Substitutions in a minibinder against a DUF424 family protein

The target is a DUF424 family protein from a Candidatus Aenigmatarchaeota archaeon.

Target sequence: MFVFKIYEQCNDVLLAIADSDIIGKTFEEGELSLAIDRAFYCGEKCSESDVAELIESATIVNASGNRIVSLLVERGFVDNKCVLKIGGLKHAQIVKIP

Starting binder sequence: MKVFYLSEYFADGEKLDPDEIIEEISLYEEEAERLVLALLIDIIQYLRNKPEFAEKIFDGLEKRFKDNPKLYKLIRLYRAQFLSQ

Folding the sequences together gives this model.
Amino acid sequence: MFVFKIYEQCNDVLLAIADSDIIGKTFEEGELSLAIDRAFYCGEKCSESDVAELIESATIVNASGNRIVSLLVERGFVDNKCVLKIGGLKHAQIVKIP
Amino acid sequence: MKVFYLSEYFADGEKLDPDEIIEEISLYEEEAERLVLALLIDIIQYLRNKPEFAEKIFDGLEKRFKDNPKLYKLIRLYRAQFLSQ
């Protein structure tokens, strides 16, 4: 189960999507810190079957969580080498460049 | 499709020069707005404990895009958000 919000700014559509069970947690490793803010990610719920359509309509995807990021890697939307790992949390941001 | 992450700019135990990050973004004139937005979001999310590094990136972005009123306003908005947290 995932939660997401869509933000429209200028000609861009930002999808902020996260695993629902990590909302409100903070992950730290060394000097990096990532808080999974409810205000940024927690809007609507969706399932794994909804993700491809959401990704296709977005120009920027900001994804936090081991489940959502693993799905993005498995589906070929992001290369595993581009996944940021902080304190056991996977995070990825996809920017579509034509 | 290009994937852009701050993690590609952090070396093992060493941090990249903010000027290098901004130069990389500057190569994408038509997509610069999208890349700047993505970078601003990453700064808000990752660099809460690294305000000096974040400040250098904000300074560089403001200098690089001072003649782009839309981006300049966006950069200043996110900078204000970062400082309020």
């Amino acid at each position: 189960m995932f939660v997401f919000k869509i933000y429209e700014q200028c000609n861009d559509v930002l999808l902020a999507i996260a695993d629902s069970d990590i909302i409100g947690k903070t992950f730290e490793e060394g000097e990096l810190s990532l808080a999974i803010d409810r205000a940024f990610y927690c809007g609507e719920k969706c399932s794994e079957s909804d993700v491809a359509e959401l990704i296709e309509s977005a120009t920027i995807v900001n994804a936090s969580g081991n489940r959502i990021v693993s799905l993005l890697v498995e589906r070929g939307f992001v290369d595993n080498k581009c996944v940021l790992k902080i304190g056991g949390l996977k995070h990825a941001q996809i920017v579509k460049i034509p | 499709m290009k994937v852009f992450y701050l993690s590609e700019y952090f070396a093992d135990g060493e941090k990249l020069d903010p000027d290098e990050i901004i130069e990389e973004i500057s190569l994408y004139e038509e997509e610069a707005e999208r890349l700047v937005l993505a970078l601003l979001i990453d700064i808000i999310q990752y660099l809460r404990n690294k305000p000096e590094f974040a400040e250098k990136i904000f300074d560089g972005l403001e200098k690089r895009f001072k003649d782009n009123p839309k981006l300049y306003k966006l950069i200043r908005l996110y900078r204000a958000q970062f400082l309020s947290q």

Every structure and binding outcome here is a computed prediction, untested by experiment.

Mutant 1. We begin with L to Y at position 35 of the binder, which is predicted to be deleterious relative to the starting design. This helical leucine rests against V95 and I97 on a target strand, and tyrosine reaches the same residues. The contacts don't explain the loss, though the larger, more polar ring may suit this hydrophobic surface less well.

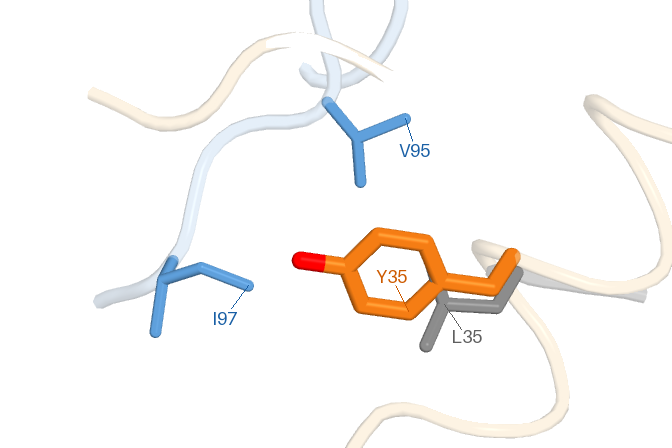
L to Y at position 35 beside target V95 and I97, with the old side chain gray, the new one orange and target residues blue, as in all the close-ups. Dashes in these pictures mark polar contacts in a single prediction; the text follows the consensus of the predictions, so the two can differ.

Mutant 2. Next comes R to W at position 34, and computed binding drops sharply. From its helix, the arginine forms a salt bridge with target D12, hydrogen bonds to the backbone of K96, and lies against T59, I60 and V95. The mutant cannot be placed reliably on the target, plausibly because a rigid, uncharged ring cannot reproduce that combination.

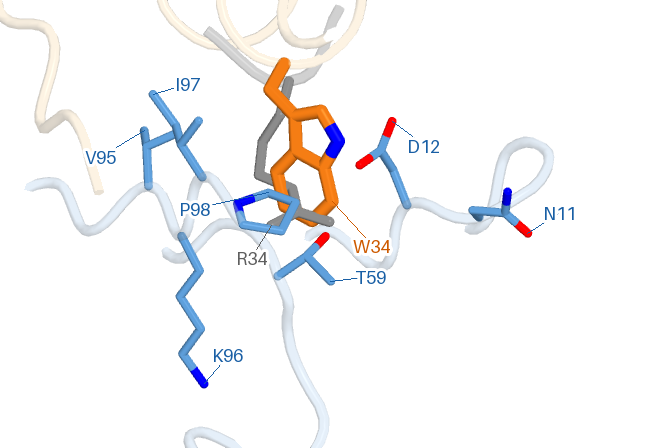
R to W at position 34, with target residues including D12, T59, V95 and K96.

Mutant 3. Here we combine E to D at position 8, E to I at position 31 and R to M at position 34. The set is predicted to be strongly deleterious, and no dependable complex emerges. Originally, binder E8 grazes target C82, and binder E31 lies against I97 and P98. Methionine cannot keep the arginine's salt bridge, making it a reasonable suspect, but the three effects cannot be separated.

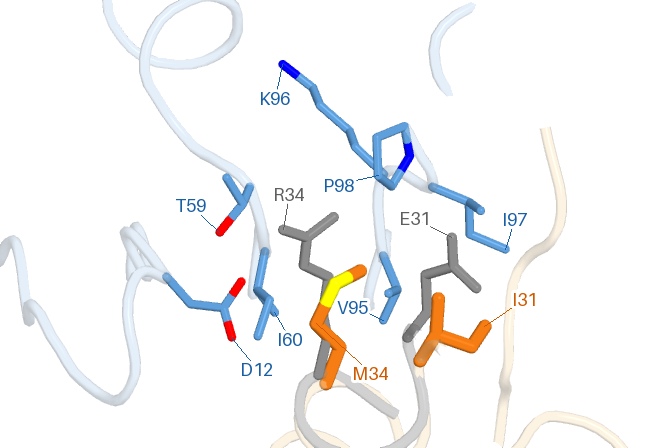
R to M at position 34 and E to I at position 31, near target D12, I60, V95, I97 and P98.

Mutant 4. With N to L at position 49, computed binding goes down. This loop asparagine only brushes target E31 and S33, yet the mutant's placement becomes uncertain. Such light contacts explain little. Perhaps asparagine supports the shape of the loop, or leucine is poorly suited to these polar neighbors.

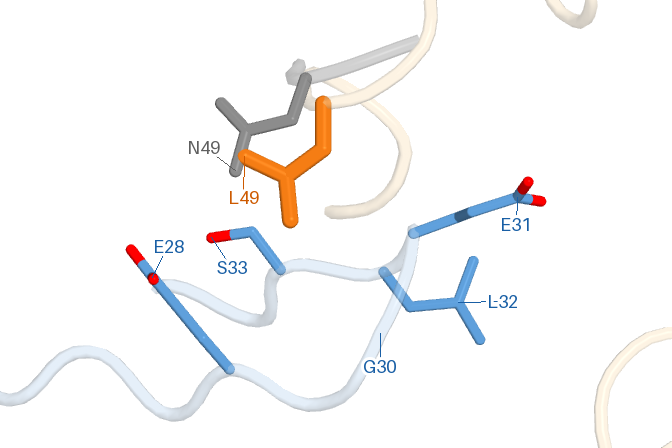
N to L at position 49, near target E31, L32 and S33.

Mutant 5. Now take R to Q at position 34, which is predicted to be highly deleterious and leaves the binding geometry unresolved. Glutamine can donate hydrogen bonds, but it is shorter than arginine and has no charge to pair with target D12. Together with the tryptophan result, this suggests that neither polarity nor bulk alone is enough here.

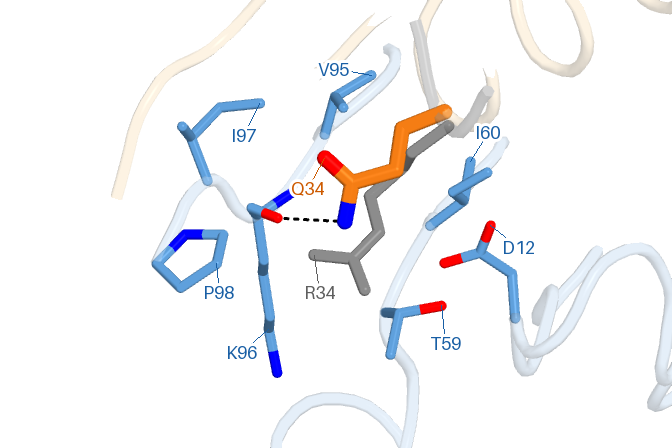
R to Q at position 34, with target D12, T59, I60, V95 and K96.

Mutant 6. For K to H at position 50, computed binding falls steeply. The loop lysine lies along target E31 and forms a salt bridge with it. Histidine is shorter and usually neutral, but with no trustworthy model of this complex, we cannot say whether the missing charge is responsible.

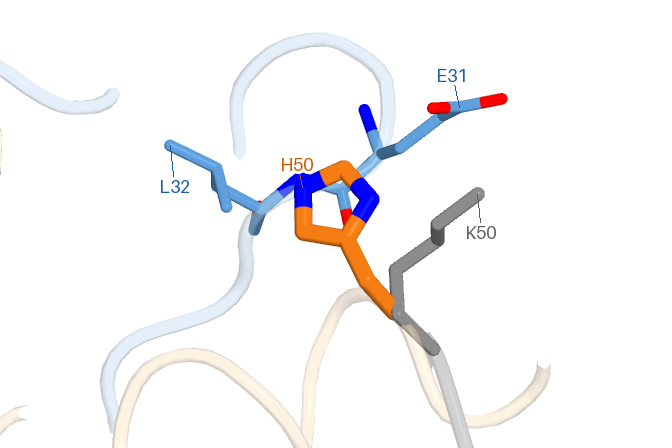
K to H at position 50, laid onto the earlier design's pose, beside target E31 and L32.

Mutant 7. L to W at position 37 is predicted to be strongly beneficial. This helical leucine touches target I60. Tryptophan keeps that contact and extends across Y7, E8, Q9, D12 and L14 of the target, so its broad ring probably covers surface that leucine leaves open. The gain comes even though binder E33 now sits near the similarly charged target D12, and binder Q45 loses touch with target L34. This mutant becomes the running best.

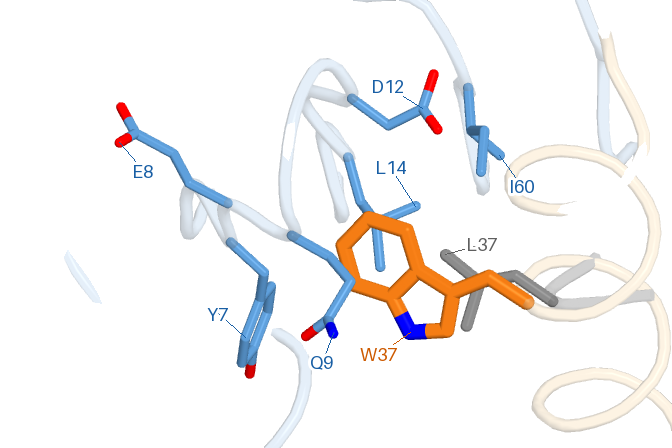
L to W at position 37, among target Y7, E8, Q9, D12, L14 and I60.

Mutant 8. On that background we try Y to D at position 5, and computed binding goes down. Both side chains touch target C82 from the binder's first strand. Elsewhere, binder V3 gains contact with target I94, and binder Q45 with target L34, so lost contacts are not the explanation. A charged carboxylate may simply be unwelcome on this largely nonpolar patch. We keep tyrosine.

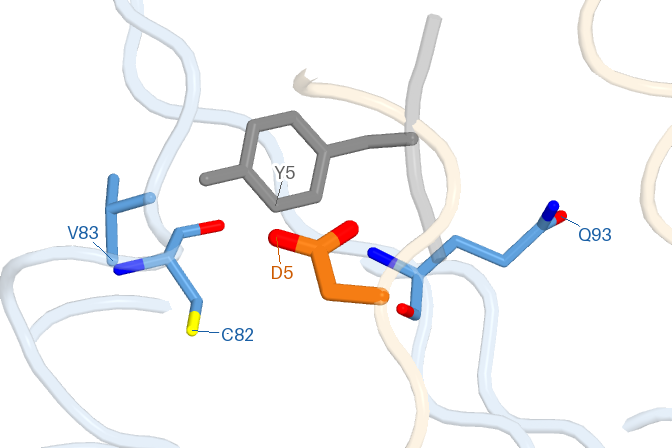
Y to D at position 5, with the old binder laid onto the new pose, near target C82, V83 and Q93.

Mutant 9. The substitution K to Y at position 50 is predicted to be neutral. Tyrosine still lies against target E31 but gives up the salt bridge, while binder Q45 regains target L34. The positive charge therefore seems dispensable, and its loss alone cannot account for the histidine result. The running best retains lysine.

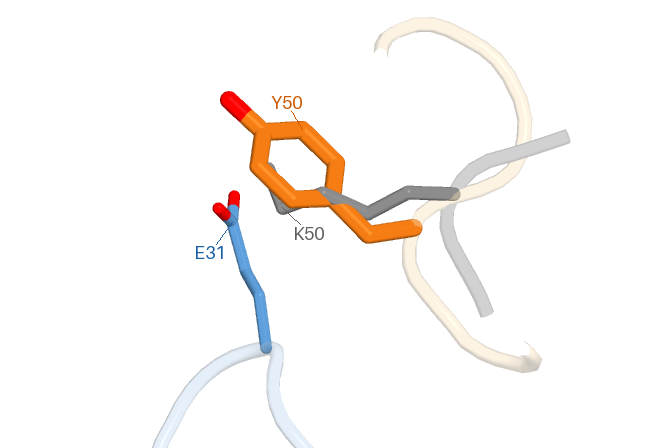
K to Y at position 50, beside target E31.

Mutant 10. With A to L at position 38, computed binding goes down a long way. This helical alanine sits against target I60, and its backbone hydrogen bonds to target Q93. The leucine mutant has no convincing docked arrangement. A likely reading is that the helix approaches too closely here to admit a larger side chain.

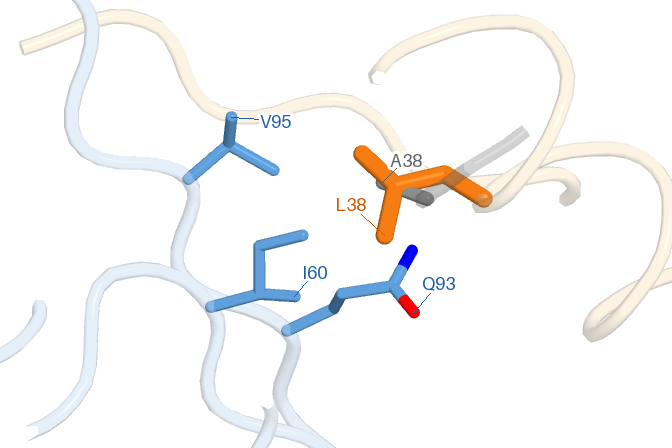
A to L at position 38, near target I60, Q93 and V95.

Mutant 11. Y to L at position 46, farther along the same helix, is predicted to be beneficial. Tyrosine contacts target L34, L84 and H91. Leucine gives up the histidine but keeps both target leucines, and binder Q45 also picks up target L34. A compact aliphatic side chain may fit this hydrophobic spot more comfortably. We carry L46 forward with W37.

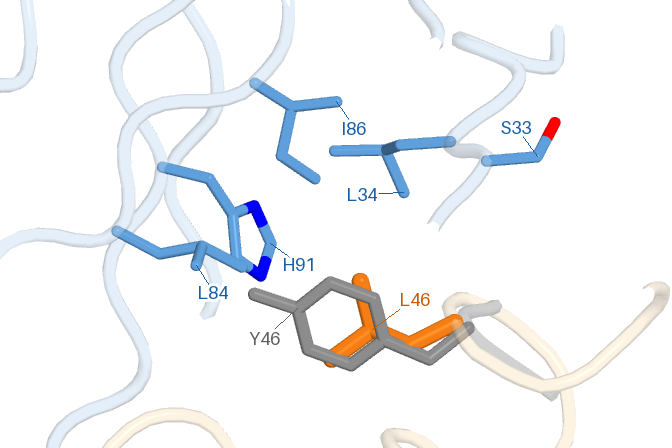
Y to L at position 46, with target S33, L34, L84, I86 and H91.

Mutant 12. We now make three substitutions: V to Y at position 3, Y to I at position 5 and D to S at position 42. Computed binding goes up. Valine only skims the target, whereas Y3 settles against F77, I94 and K96. Position 5 keeps target V78 and exchanges C82 for I94, and serine preserves the aspartate's hydrogen bond to target Q93. Binder L6 and S7 gain backbone hydrogen bonds with Q93, and S7 also meets target A92. Meanwhile, binder E31 and L35 lose target I97, and binder I41 loses target L14. Better seating of the binder's strand may outweigh those losses, though no single substitution can take the credit. All three enter the running best.

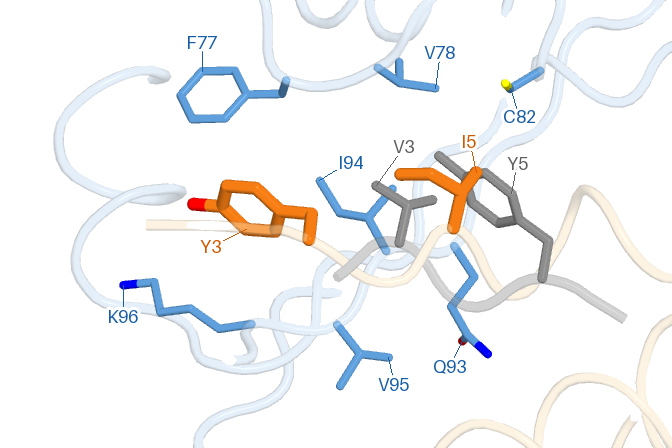
V to Y at position 3 and Y to I at position 5, with target F77, V78, C82, I94 and K96.

Mutant 13. Y to Q at position 28 is predicted to be deleterious. The loop tyrosine rests on target I97, which glutamine scarcely reaches. Binder E31 regains contact with I97, but that apparently does not replace an aromatic face covering a hydrophobic side chain. Tyrosine stays.

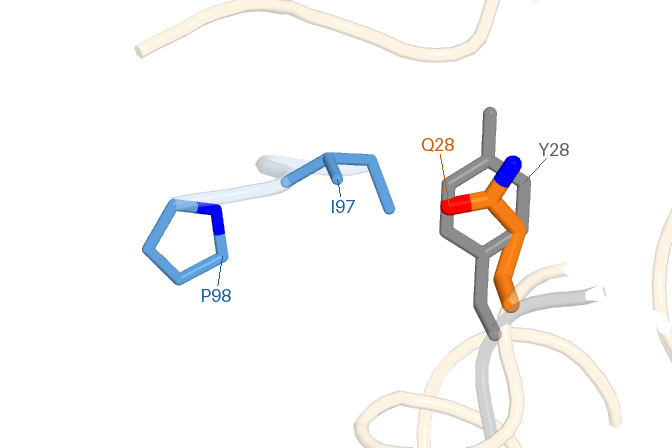
Y to Q at position 28, beside target I97 and P98.

Mutant 14. After E to Y at position 31, computed binding is essentially unchanged. The binder's loop glutamate touches target P98. Tyrosine keeps that contact, adds I97 and hydrogen bonds to the P98 backbone, while binder M1 also reaches P98. Additions at the very end of the target chain seem to be worth little, and we do not adopt this one.

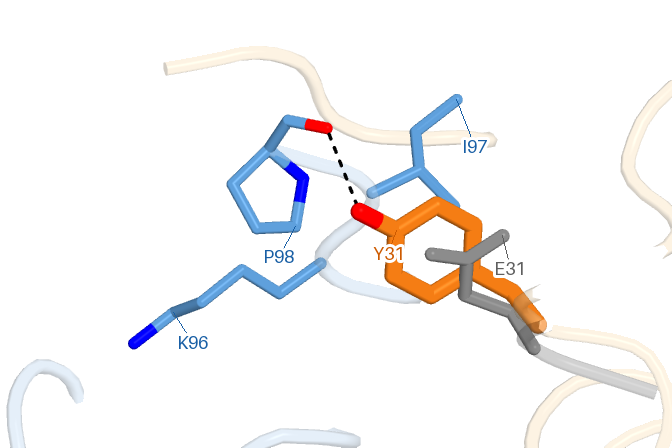
E to Y at position 31, near target K96, I97 and P98.

Mutant 15. For A to Y at position 38, the predicted effect is severely deleterious. Tyrosine touches target Q93 and V95 as well as I60, but the alanine's backbone hydrogen bond to Q93 disappears. So do the backbone links from binder S7 to target Q93 and from binder L46 to target S33. As with leucine, extra bulk probably keeps the helix from seating properly.

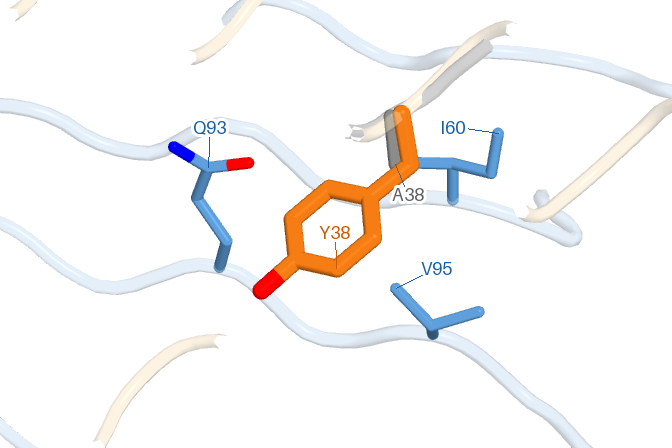
A to Y at position 38, among target I60, Q93 and V95.

Mutant 16. This mutant combines I to A at position 5, Y to L at position 28 and R to H at position 34. Computed binding goes down markedly. Alanine trades target V78 and I94 for C82, and leucine has no persistent contact where tyrosine covered I97. Histidine still touches target D12, I60 and V95 and bonds to the K96 backbone, but loses T59 and the salt bridge, its own backbone now bonding to D12. Any of these changes could contribute, and none is kept.

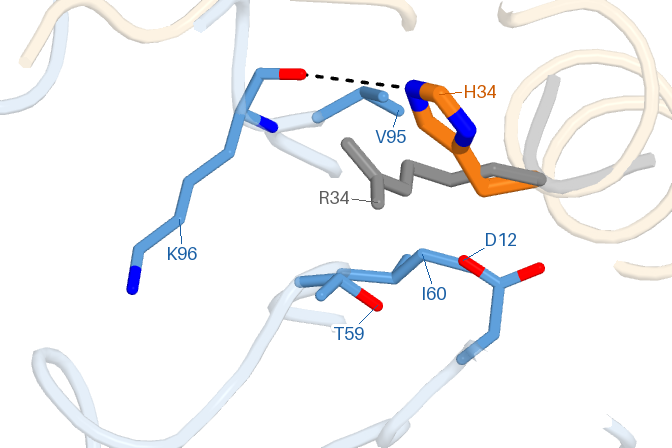
R to H at position 34, with target D12, T59, I60, V95 and K96.

Mutant 17. S to E at position 42 comes out neutral in the prediction. Serine hydrogen bonds to target Q93. The longer glutamate bonds to H91 instead and lies against both residues, while binder Q45 gains target F40. One polar interaction seems to stand in for another, and serine remains.

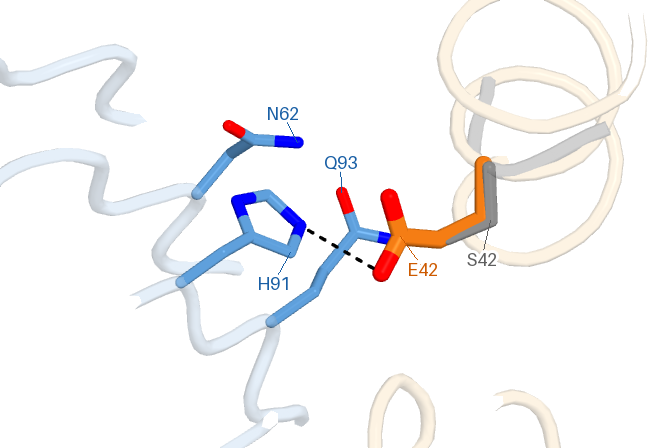
S to E at position 42, near target N62, H91 and Q93.

Mutant 18. With E to R at position 8, computed binding holds about level. Both side chains, on the binder's first helix, lean against target C82. Reversing the charge may matter little because that partner is uncharged and either residue offers it a stretch of hydrocarbon. We keep glutamate.

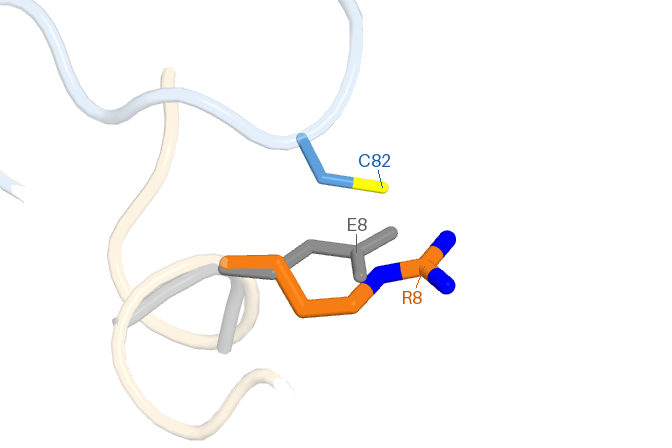
E to R at position 8, beside target C82.

The best design overall is mutant 12, which carries Y3, I5, W37, S42 and L46. Its modelled interface is confident, and its predicted binding is far better than that of the starting design.

Final binder sequence: MKYFILSEYFADGEKLDPDEIIEEISLYEEEAERLVWALLISIIQLLRNKPEFAEKIFDGLEKRFKDNPKLYKLIRLYRAQFLSQ

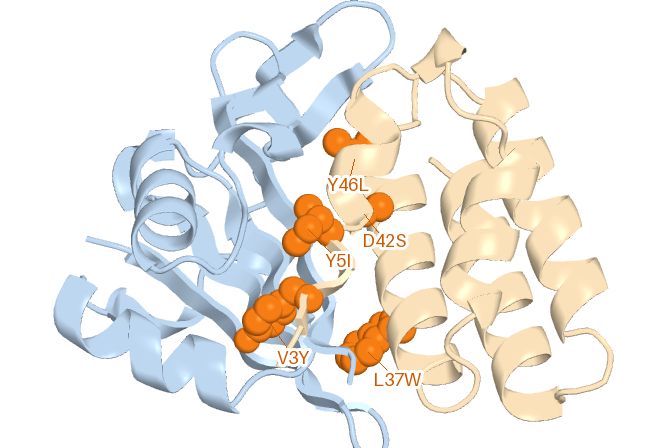
The whole final complex, with the target pale blue, the binder pale orange and the side chains that differ from the start as orange spheres.

So what does this target want? The predictions favor a binder whose first residues pair, backbone to backbone, with the target strand from Q93 to I97. They favor hydrophobic side chains along that segment, with Y3 and I5 covering target F77, V78 and I94, although these were introduced only together with S42. An aromatic residue at binder position 28 helps cover target I97.

On the binder's main contact helix, they favor arginine at 34 to reach target D12 and the K96 backbone, and tryptophan at 37 to spread from target Y7 to I60, the largest predicted gain. Position 38 needs to stay small, and leucine is preferred over tyrosine at both 35 and 46. Position 42 accepts different hydrogen-bonding side chains facing target Q93 or H91. Positions 8, 31 and 50 each tolerate a change of charge without improving.

The predictions argue against replacing R34, enlarging A38, putting aspartate at 5 or shrinking Y28. Leucine at 49 and histidine at 50 are also disfavored, for less clear reasons. Above all, added contacts do not guarantee better predicted binding, especially when they come at the expense of backbone hydrogen bonds.